# Fitting a minibinder to a DUF3598 protein

The target, a DUF3598 domain-containing protein from Flavobacterium, presents a largely hydrophobic site on a helix, several strands and their loops, interspersed with charged side chains and exposed backbone. A binder has to cover the greasy surface without stranding polar groups that would otherwise hydrogen bond to water.

Target sequence: MLGNWKGYYRFDNERIQKVIGYNETEFEIVIDKFDGKEFFGKVNDDEKTGGMKDTGEIIGRLENNEVYFKKIMPRNCSIALNGERVYSEKKHPTLYYSGRLSDEGKKIEGKWRFKRQLGFIFYIIPIIYNPGNGTWRMELK

The starting binder has three helices and 63 residues: GFSEEEVEEKAYAILTAAEKKARAEGGMPDFEFLLMALEVIKDRVREAGTDEKVEQFAKDLLQ

Folding the sequences together gives this model.
Amino acid sequence: MLGNWKGYYRFDNERIQKVIGYNETEFEIVIDKFDGKEFFGKVNDDEKTGGMKDTGEIIGRLENNEVYFKKIMPRNCSIALNGERVYSEKKHPTLYYSGRLSDEGKKIEGKWRFKRQLGFIFYIIPIIYNPGNGTWRMELK
Amino acid sequence: GFSEEEVEEKAYAILTAAEKKARAEGGMPDFEFLLMALEVIKDRVREAGTDEKVEQFAKDLLQ
Repeated sequence: MLGNWKGYYRFDNERIQKVIGYNETEFEIVIDKFDGKEFFGKVNDDEKTGGMKDTGEIIGRLENNEVYFKKIMPRNCSIALNGERVYSEKKHPTLYYSGRLSDEGKKIEGKWRFKRQLGFIFYIIPIIYNPGNGTWRMELK
Repeated sequence: GFSEEEVEEKAYAILTAAEKKARAEGGMPDFEFLLMALEVIKDRVREAGTDEKVEQFAKDLLQ
């Protein structure tokens, strides 16, 4: 797991992906701690491909070529109706990534998601919704 | 009544104003929440059936 990874993600929902205006969003992950089971690092999206501007934290585990990690951003970032990212100091929901290691430990691909959330339309109508989910992959540089 | 295209256009305009208001008030509506809100607004536009009633709905929503 140790090293520098170049990756790509996109939303399954084509409406969101279309408004963002790119086929995929690029990111880089640096894993600087790995004990054979747990790994830790930092993530930076590429703003030029529609990504978030802040540096996030990576906390994950590897088990039987299966990779799971949380992506924790320092502040809330939502995608506006026009595709722009809007920031606030409020808590950002945790992103959950899962995937499978391949190519002699040099490639990983899989799915990412938020957990479902409760919201209120017009402060009255309760809904349960998924803020987002999609696919991702990354390669060891 | 409105065509589905007119419903979409009117509902999107209302949603755009509602998003702007929500963010000005400190809300952080995400895109998926906004898509669900769009469908609710479309239903209200269909029920309204006239420009006058749509305008009143929008005023009530955005006050």

None of these binders has been made or tested, and all structures and binding effects are predictions. Each variant is compared with its parent, the best design up to that point. Mutations always refer to the binder.

## The start of helix 2

At first pass, F31M seems to hurt predicted binding. In the parent, binder F31 lies against target R15, I16, V19, I79 and L81, and its backbone hydrogen bonds to that of I79. The variant cannot be placed reliably on the target, so its contacts are unknown. Methionine is also hydrophobic, but its flexible chain may define the fit less well.

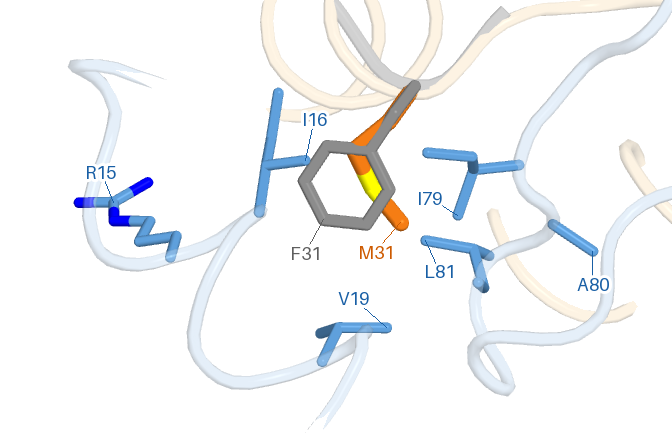
F31M beside target R15, I16, V19, I79 and L81, with the old side chain gray, the new one orange and target residues blue. In every panel, a dashed line is a polar contact in that particular model; the text follows the consensus of the predictions, so the two can differ.

The model estimates that F31T with I41Y diminishes binding. Threonine brings a small, partly polar side chain to the greasy patch, while tyrosine replaces the binder isoleucine that rests on target F122. No dependable pose emerges, and either mutation could be responsible.

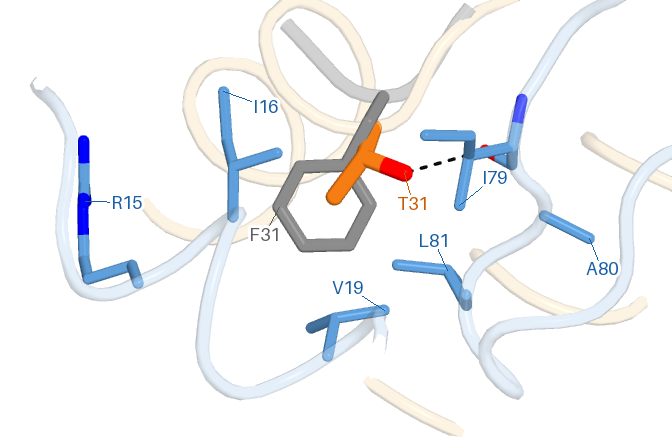
F31T with target I16, V19, I79 and L81.

Carrying P29A and E32D, the binder is expected to attach less firmly. Binder P29, in the preceding loop, only grazes target S78 and I79, whereas E32 hydrogen bonds to target N13 and lies against I16, N130 and P131. Alanine may loosen the loop, and aspartate holds the same charge on a shorter arm, but the pose is too uncertain to check either idea.

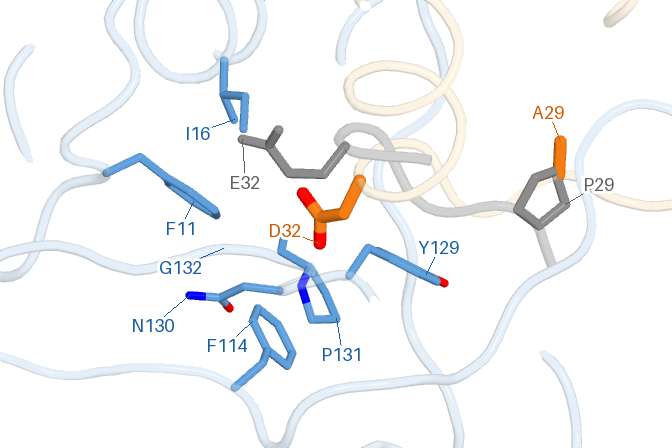
P29A and E32D with target I16, Y129, N130 and P131.

## The polar rim and its hydrophobic neighbours

Consider R23L with D30E, which tends to worsen predicted binding. Binder R23, on helix 1, hydrogen bonds to target S78 and covers A80 and V86. Binder D30, in the loop, hydrogen bonds to target Y129 and sits against P131. Leucine cannot make the first bond and glutamate may overreach the second, though the variant's placement is unresolved.

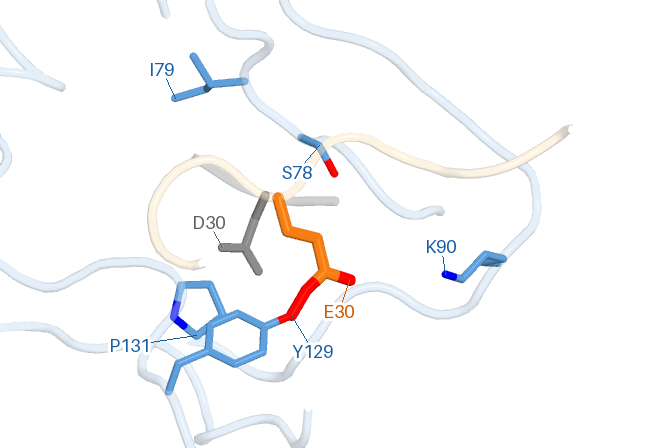
D30E with target S78, K90, Y129 and P131.

The binder bearing D30L alone is predicted to engage the target less tightly than the parent does. Leucine cannot hydrogen bond to target Y129, and no trustworthy pose shows what it does instead. Aspartate just before a helix often caps its exposed backbone NH groups, so the cost could also lie within the binder.

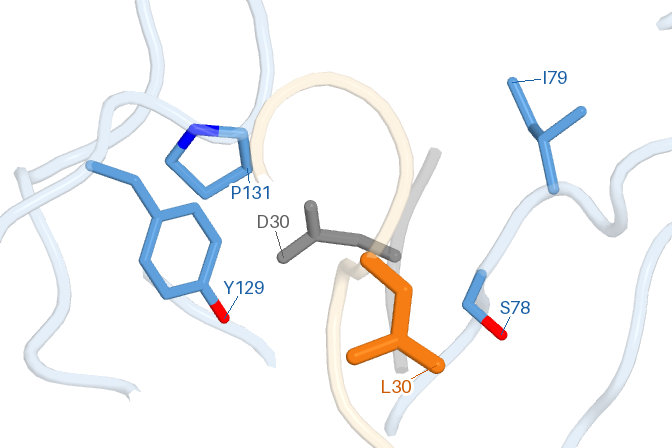
D30L with target S78, I79, Y129 and P131.

The variant with E19Q and E32Q shows poorer predicted binding. Binder E19, on helix 1, lies along target A80 and L81 and hydrogen bonds to the L81 backbone, while binder E32 bonds to target N13. Both mutations keep the length but remove the charge. That might weaken these bonds, although the new arrangement is unclear and the two effects cannot be separated.

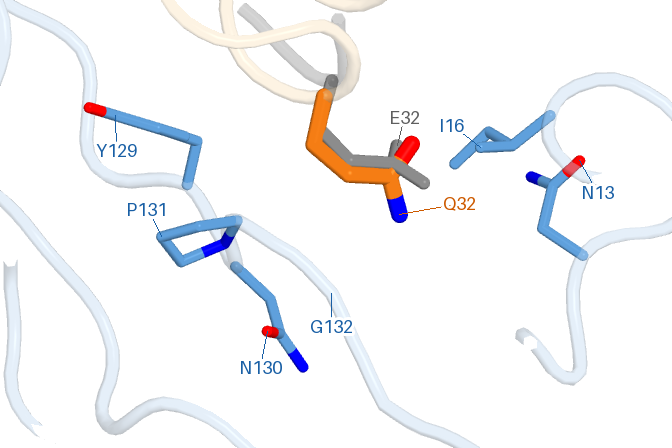
E32Q with target N13, I16, N130 and P131.

A quick look at L15T with F33T suggests weaker predicted binding. Binder L15 touches target L81, and binder F33 spreads across target G119, F120, I121, I127 and Y129. The model finds no convincing placement. Threonine offers less hydrophobic surface and suits helices less well, a plausible cost at either position.

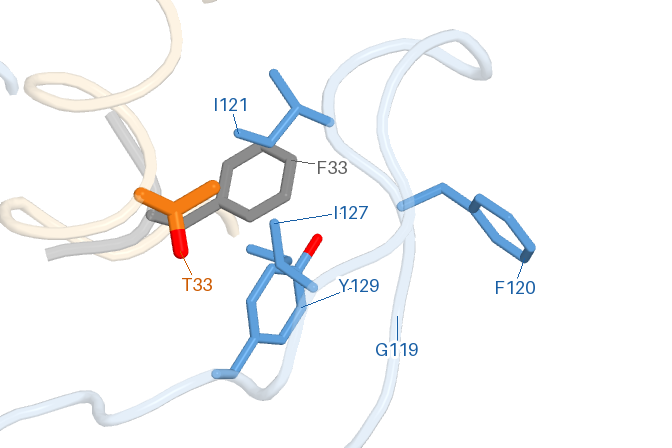
F33T with target G119, F120, I121, I127 and Y129.

By the model's estimate, M28F with F31I boosts binding. Binder I31 keeps the backbone bond to target I79 and contacts I16, I79 and L81. In the loop, binder F28 meets target N76 and K90, where methionine lay along N76, V86, Y87 and S88. Binder L34 gains contact with target A80 and binder E39 forms a salt bridge with target R15, while binder D30 and E32 lose their hydrogen bonds. Compact, branched isoleucine may let the helix settle differently, but neither mutation is isolated. This variant becomes the parent.

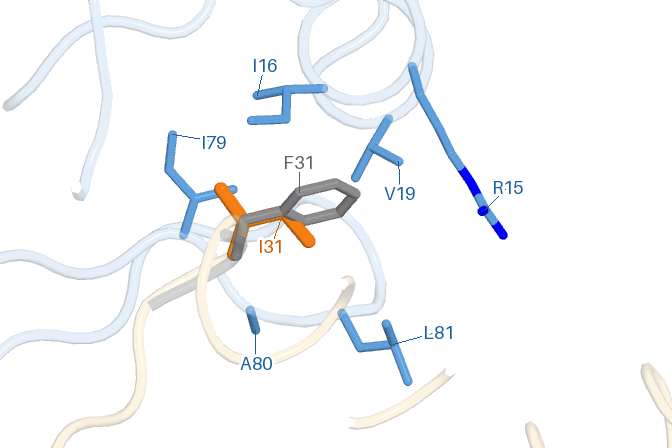
F31I with target I16, V19, I79 and L81.

## The loop and the sides of helix 2

With G26A and L38I, the binder is expected to hold on far less firmly. In the parent, binder G26 only brushes target K90, and binder L38 only brushes target R15. Such slight contacts do not explain the large loss, and the variant has no reliable pose. The binder's own shape may suffer, since glycine permits turns that alanine resists and isoleucine is less comfortable in a helix than leucine.

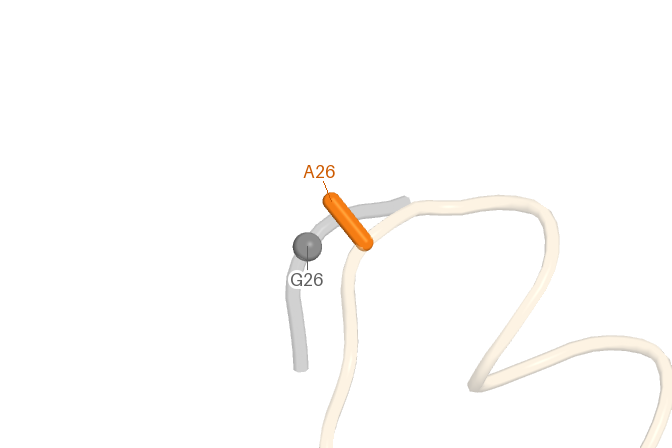
G26A, with no target residue near enough to be drawn.

Next consider L35M, which tends to worsen computed binding. Binder L35 sits against target R15 and I16, one helical turn beyond position 31. Where methionine ends up is uncertain, but it may cover this surface less snugly than branched leucine.

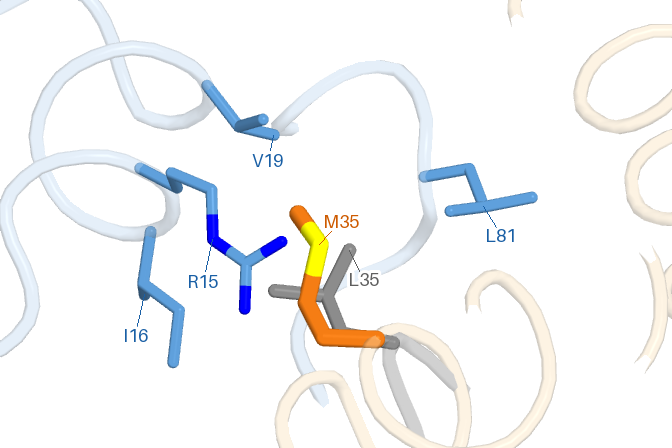
L35M with target R15, I16, V19 and L81.

Bearing E32S, the binder is modelled as engaging the target more tightly than the parent does. Binder E32 now only rests on target I16 and P131. Serine keeps the P131 contact and hydrogen bonds to the backbone of target N130 and P131. A short hydroxyl seems to suit this spot better than a carboxylate with no partner on the target. Unlike the aspartate and glutamine tried earlier, serine is tested alone, so it earns the credit. E32S is carried forward.

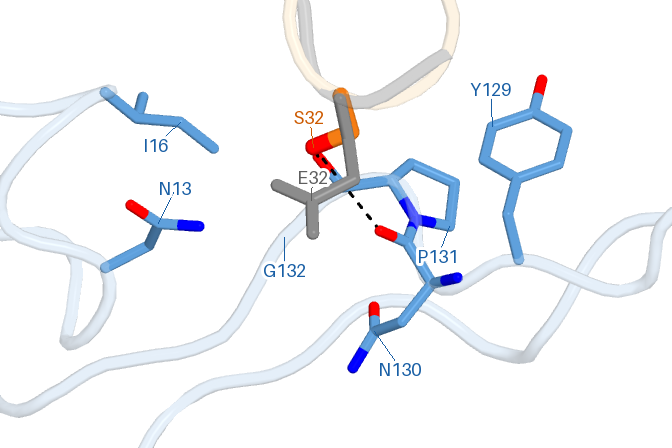
E32S with target I16, Y129, N130 and P131.

## Helices 1 and 2 along the target strands

The variant with Y12W and V40L shows poorer predicted binding. Binder W12, on helix 1, touches target L81 as tyrosine did, and binder L40 keeps valine's partners, target I121 and F122. Binder D30 gains contact with target Y129, but binder S32 loses its bond to target N130, and binder L34 and A37 leave target A80 and I121, respectively. The added bulk may nudge helix 2 out of place.

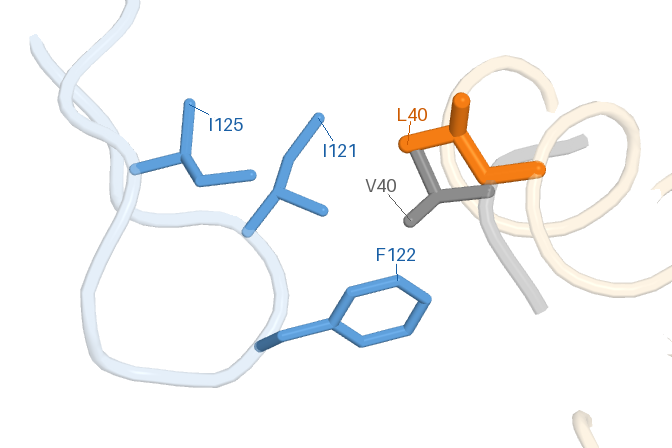
V40L with target I121, F122 and I125.

On a quick pass, Y12W with M36I seems about neutral for predicted binding. Binder W12 again meets target L81, and binder I36 lies on target I127 and Y129, as methionine did. Binder D30, L34 and A37 shift as in the previous variant, and binder G26 loses a backbone bond to target K90, but the S32 bonds survive. The comparison casts suspicion on V40L, although M36I could be offsetting a cost of tryptophan. The parent stays.

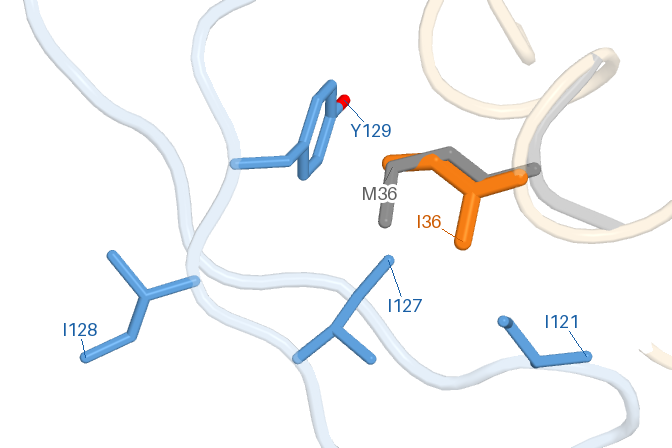
M36I with target I121, I127 and Y129.

The model estimates that I31Y greatly diminishes binding. Tyrosine keeps binder I31's contacts with target I16, V19, I79 and L81, retains the backbone bond, and also reaches target R15. Yet binder Y12, E19 and G26 lose contacts with target L81, A80 and K90, respectively. Phenylalanine fitted here in the starting design, so the ring alone is an incomplete explanation: the hydroxyl may be poorly accommodated, displacing helix 1 and the loop.

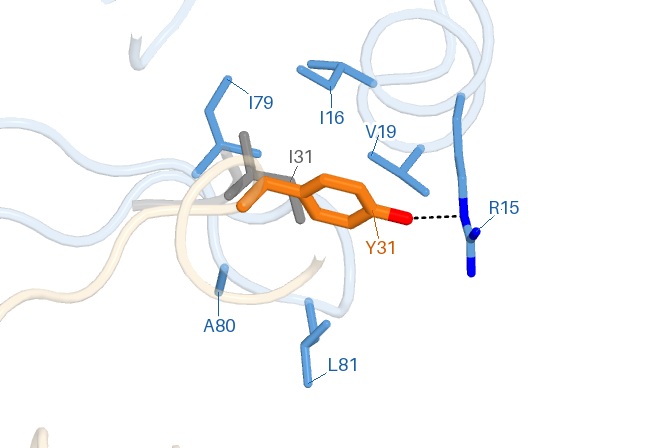
I31Y with target R15, I16, V19, I79 and L81.

Carrying L35M, now on the S32 parent, the binder is expected to attach less firmly. Leucine rests on target R15, whereas methionine only skims R15, I16, V19 and L81. Binder L34 loses target A80, binder F28 trades target K90 for V86 and Y87, and binder A18 reaches target F122. Two losses on different parents support the inference that leucine's shape matters here.

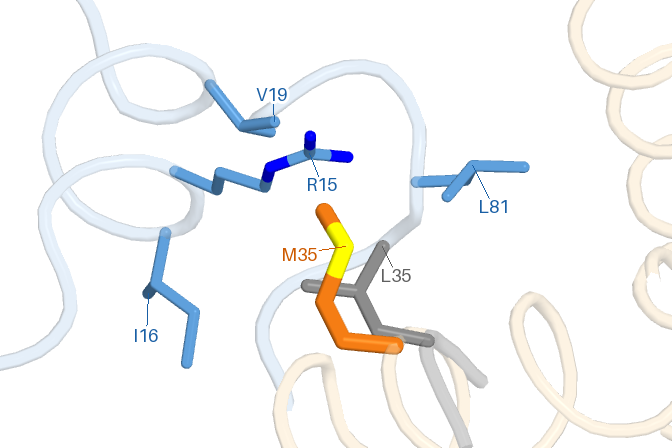
L35M with target R15, I16, V19 and L81.

Now take E19N with L38S, which tends to worsen predicted binding sharply. Asparagine may be too short to keep binder E19's bond to the target L81 backbone. Binder L38 has little contact with target R15, but serine could weaken helix 2 or the binder's core. With no credible pose, the loss cannot be assigned to either.

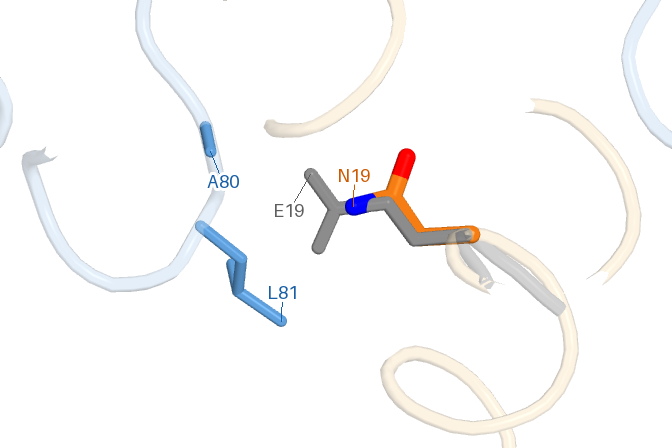
E19N with target A80 and L81, shown with the variant laid onto the earlier design's pose.

The binder bearing G27N and M36I is predicted to engage the target more tightly than the parent does. Binder G27 has no steady contact, while asparagine lightly touches target K90 and Y123. Binder I36 keeps methionine's partners, target I127 and Y129. Binder F28 gains target V86 and S88, while binder R23 loses target S78 and V86, and binder E19 loses target A80. Since M36I was about neutral alongside Y12W, a loop rearranged by G27N is a tempting explanation, but neither mutation is isolated. Both are kept.

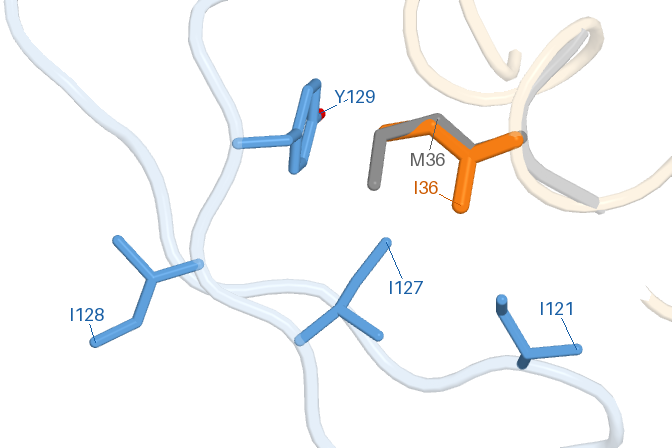
M36I with target I121, I127 and Y129.

## What the target asks of a binder

That last variant is the best overall. It carries G27N, M28F, F31I, E32S and M36I, has a confidently modelled interface, and is predicted to bind far better than the starting design.

Final sequence: GFSEEEVEEKAYAILTAAEKKARAEGNFPDISFLLIALEVIKDRVREAGTDEKVEQFAKDLLQ

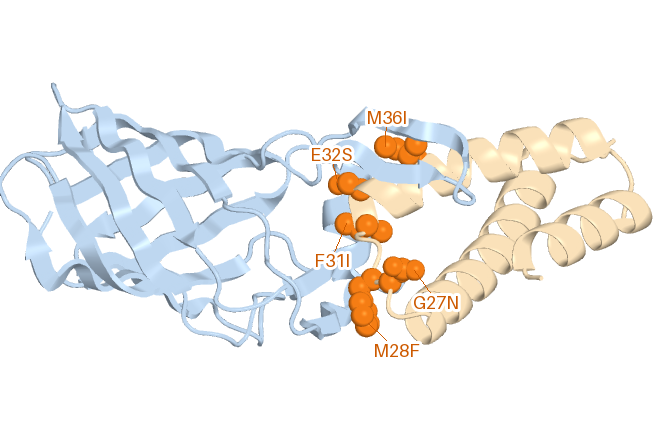
The final complex, with the target pale blue, the binder pale orange and side chains that differ from the start as orange spheres.

The predictions favor a hydrophobic helix 2 that spans two patches. On one side, binder I31, L34 and L35 cover the surface formed by target R15, I16, V19, I79, A80 and L81, with a backbone bond from position 31 to target I79. On the other, binder F33 and I36 lie over target I127 and Y129, while binder V40, I41 and L61 gather around target F122. Binder Y12 and L15 add cover for target L81, and binder F28 for target V86 and S88.

Around these patches, the predictions favor polar groups of the right reach: serine at binder position 32 for the target N130 and P131 backbone, aspartate at 30 for target Y129, and glutamate at 19 for the target L81 backbone. In the final model, binder E8 and E39 also pair with target R15, and binder E25 bonds to target Y123, though none of these three positions was varied.

The clearest things to avoid are tyrosine or methionine at binder position 31, methionine at 35 and leucine at 30, each predicted to weaken binding on its own. Binder G26 and L38 also deserve caution despite their modest contacts, since the paired mutations involving them bring large predicted losses.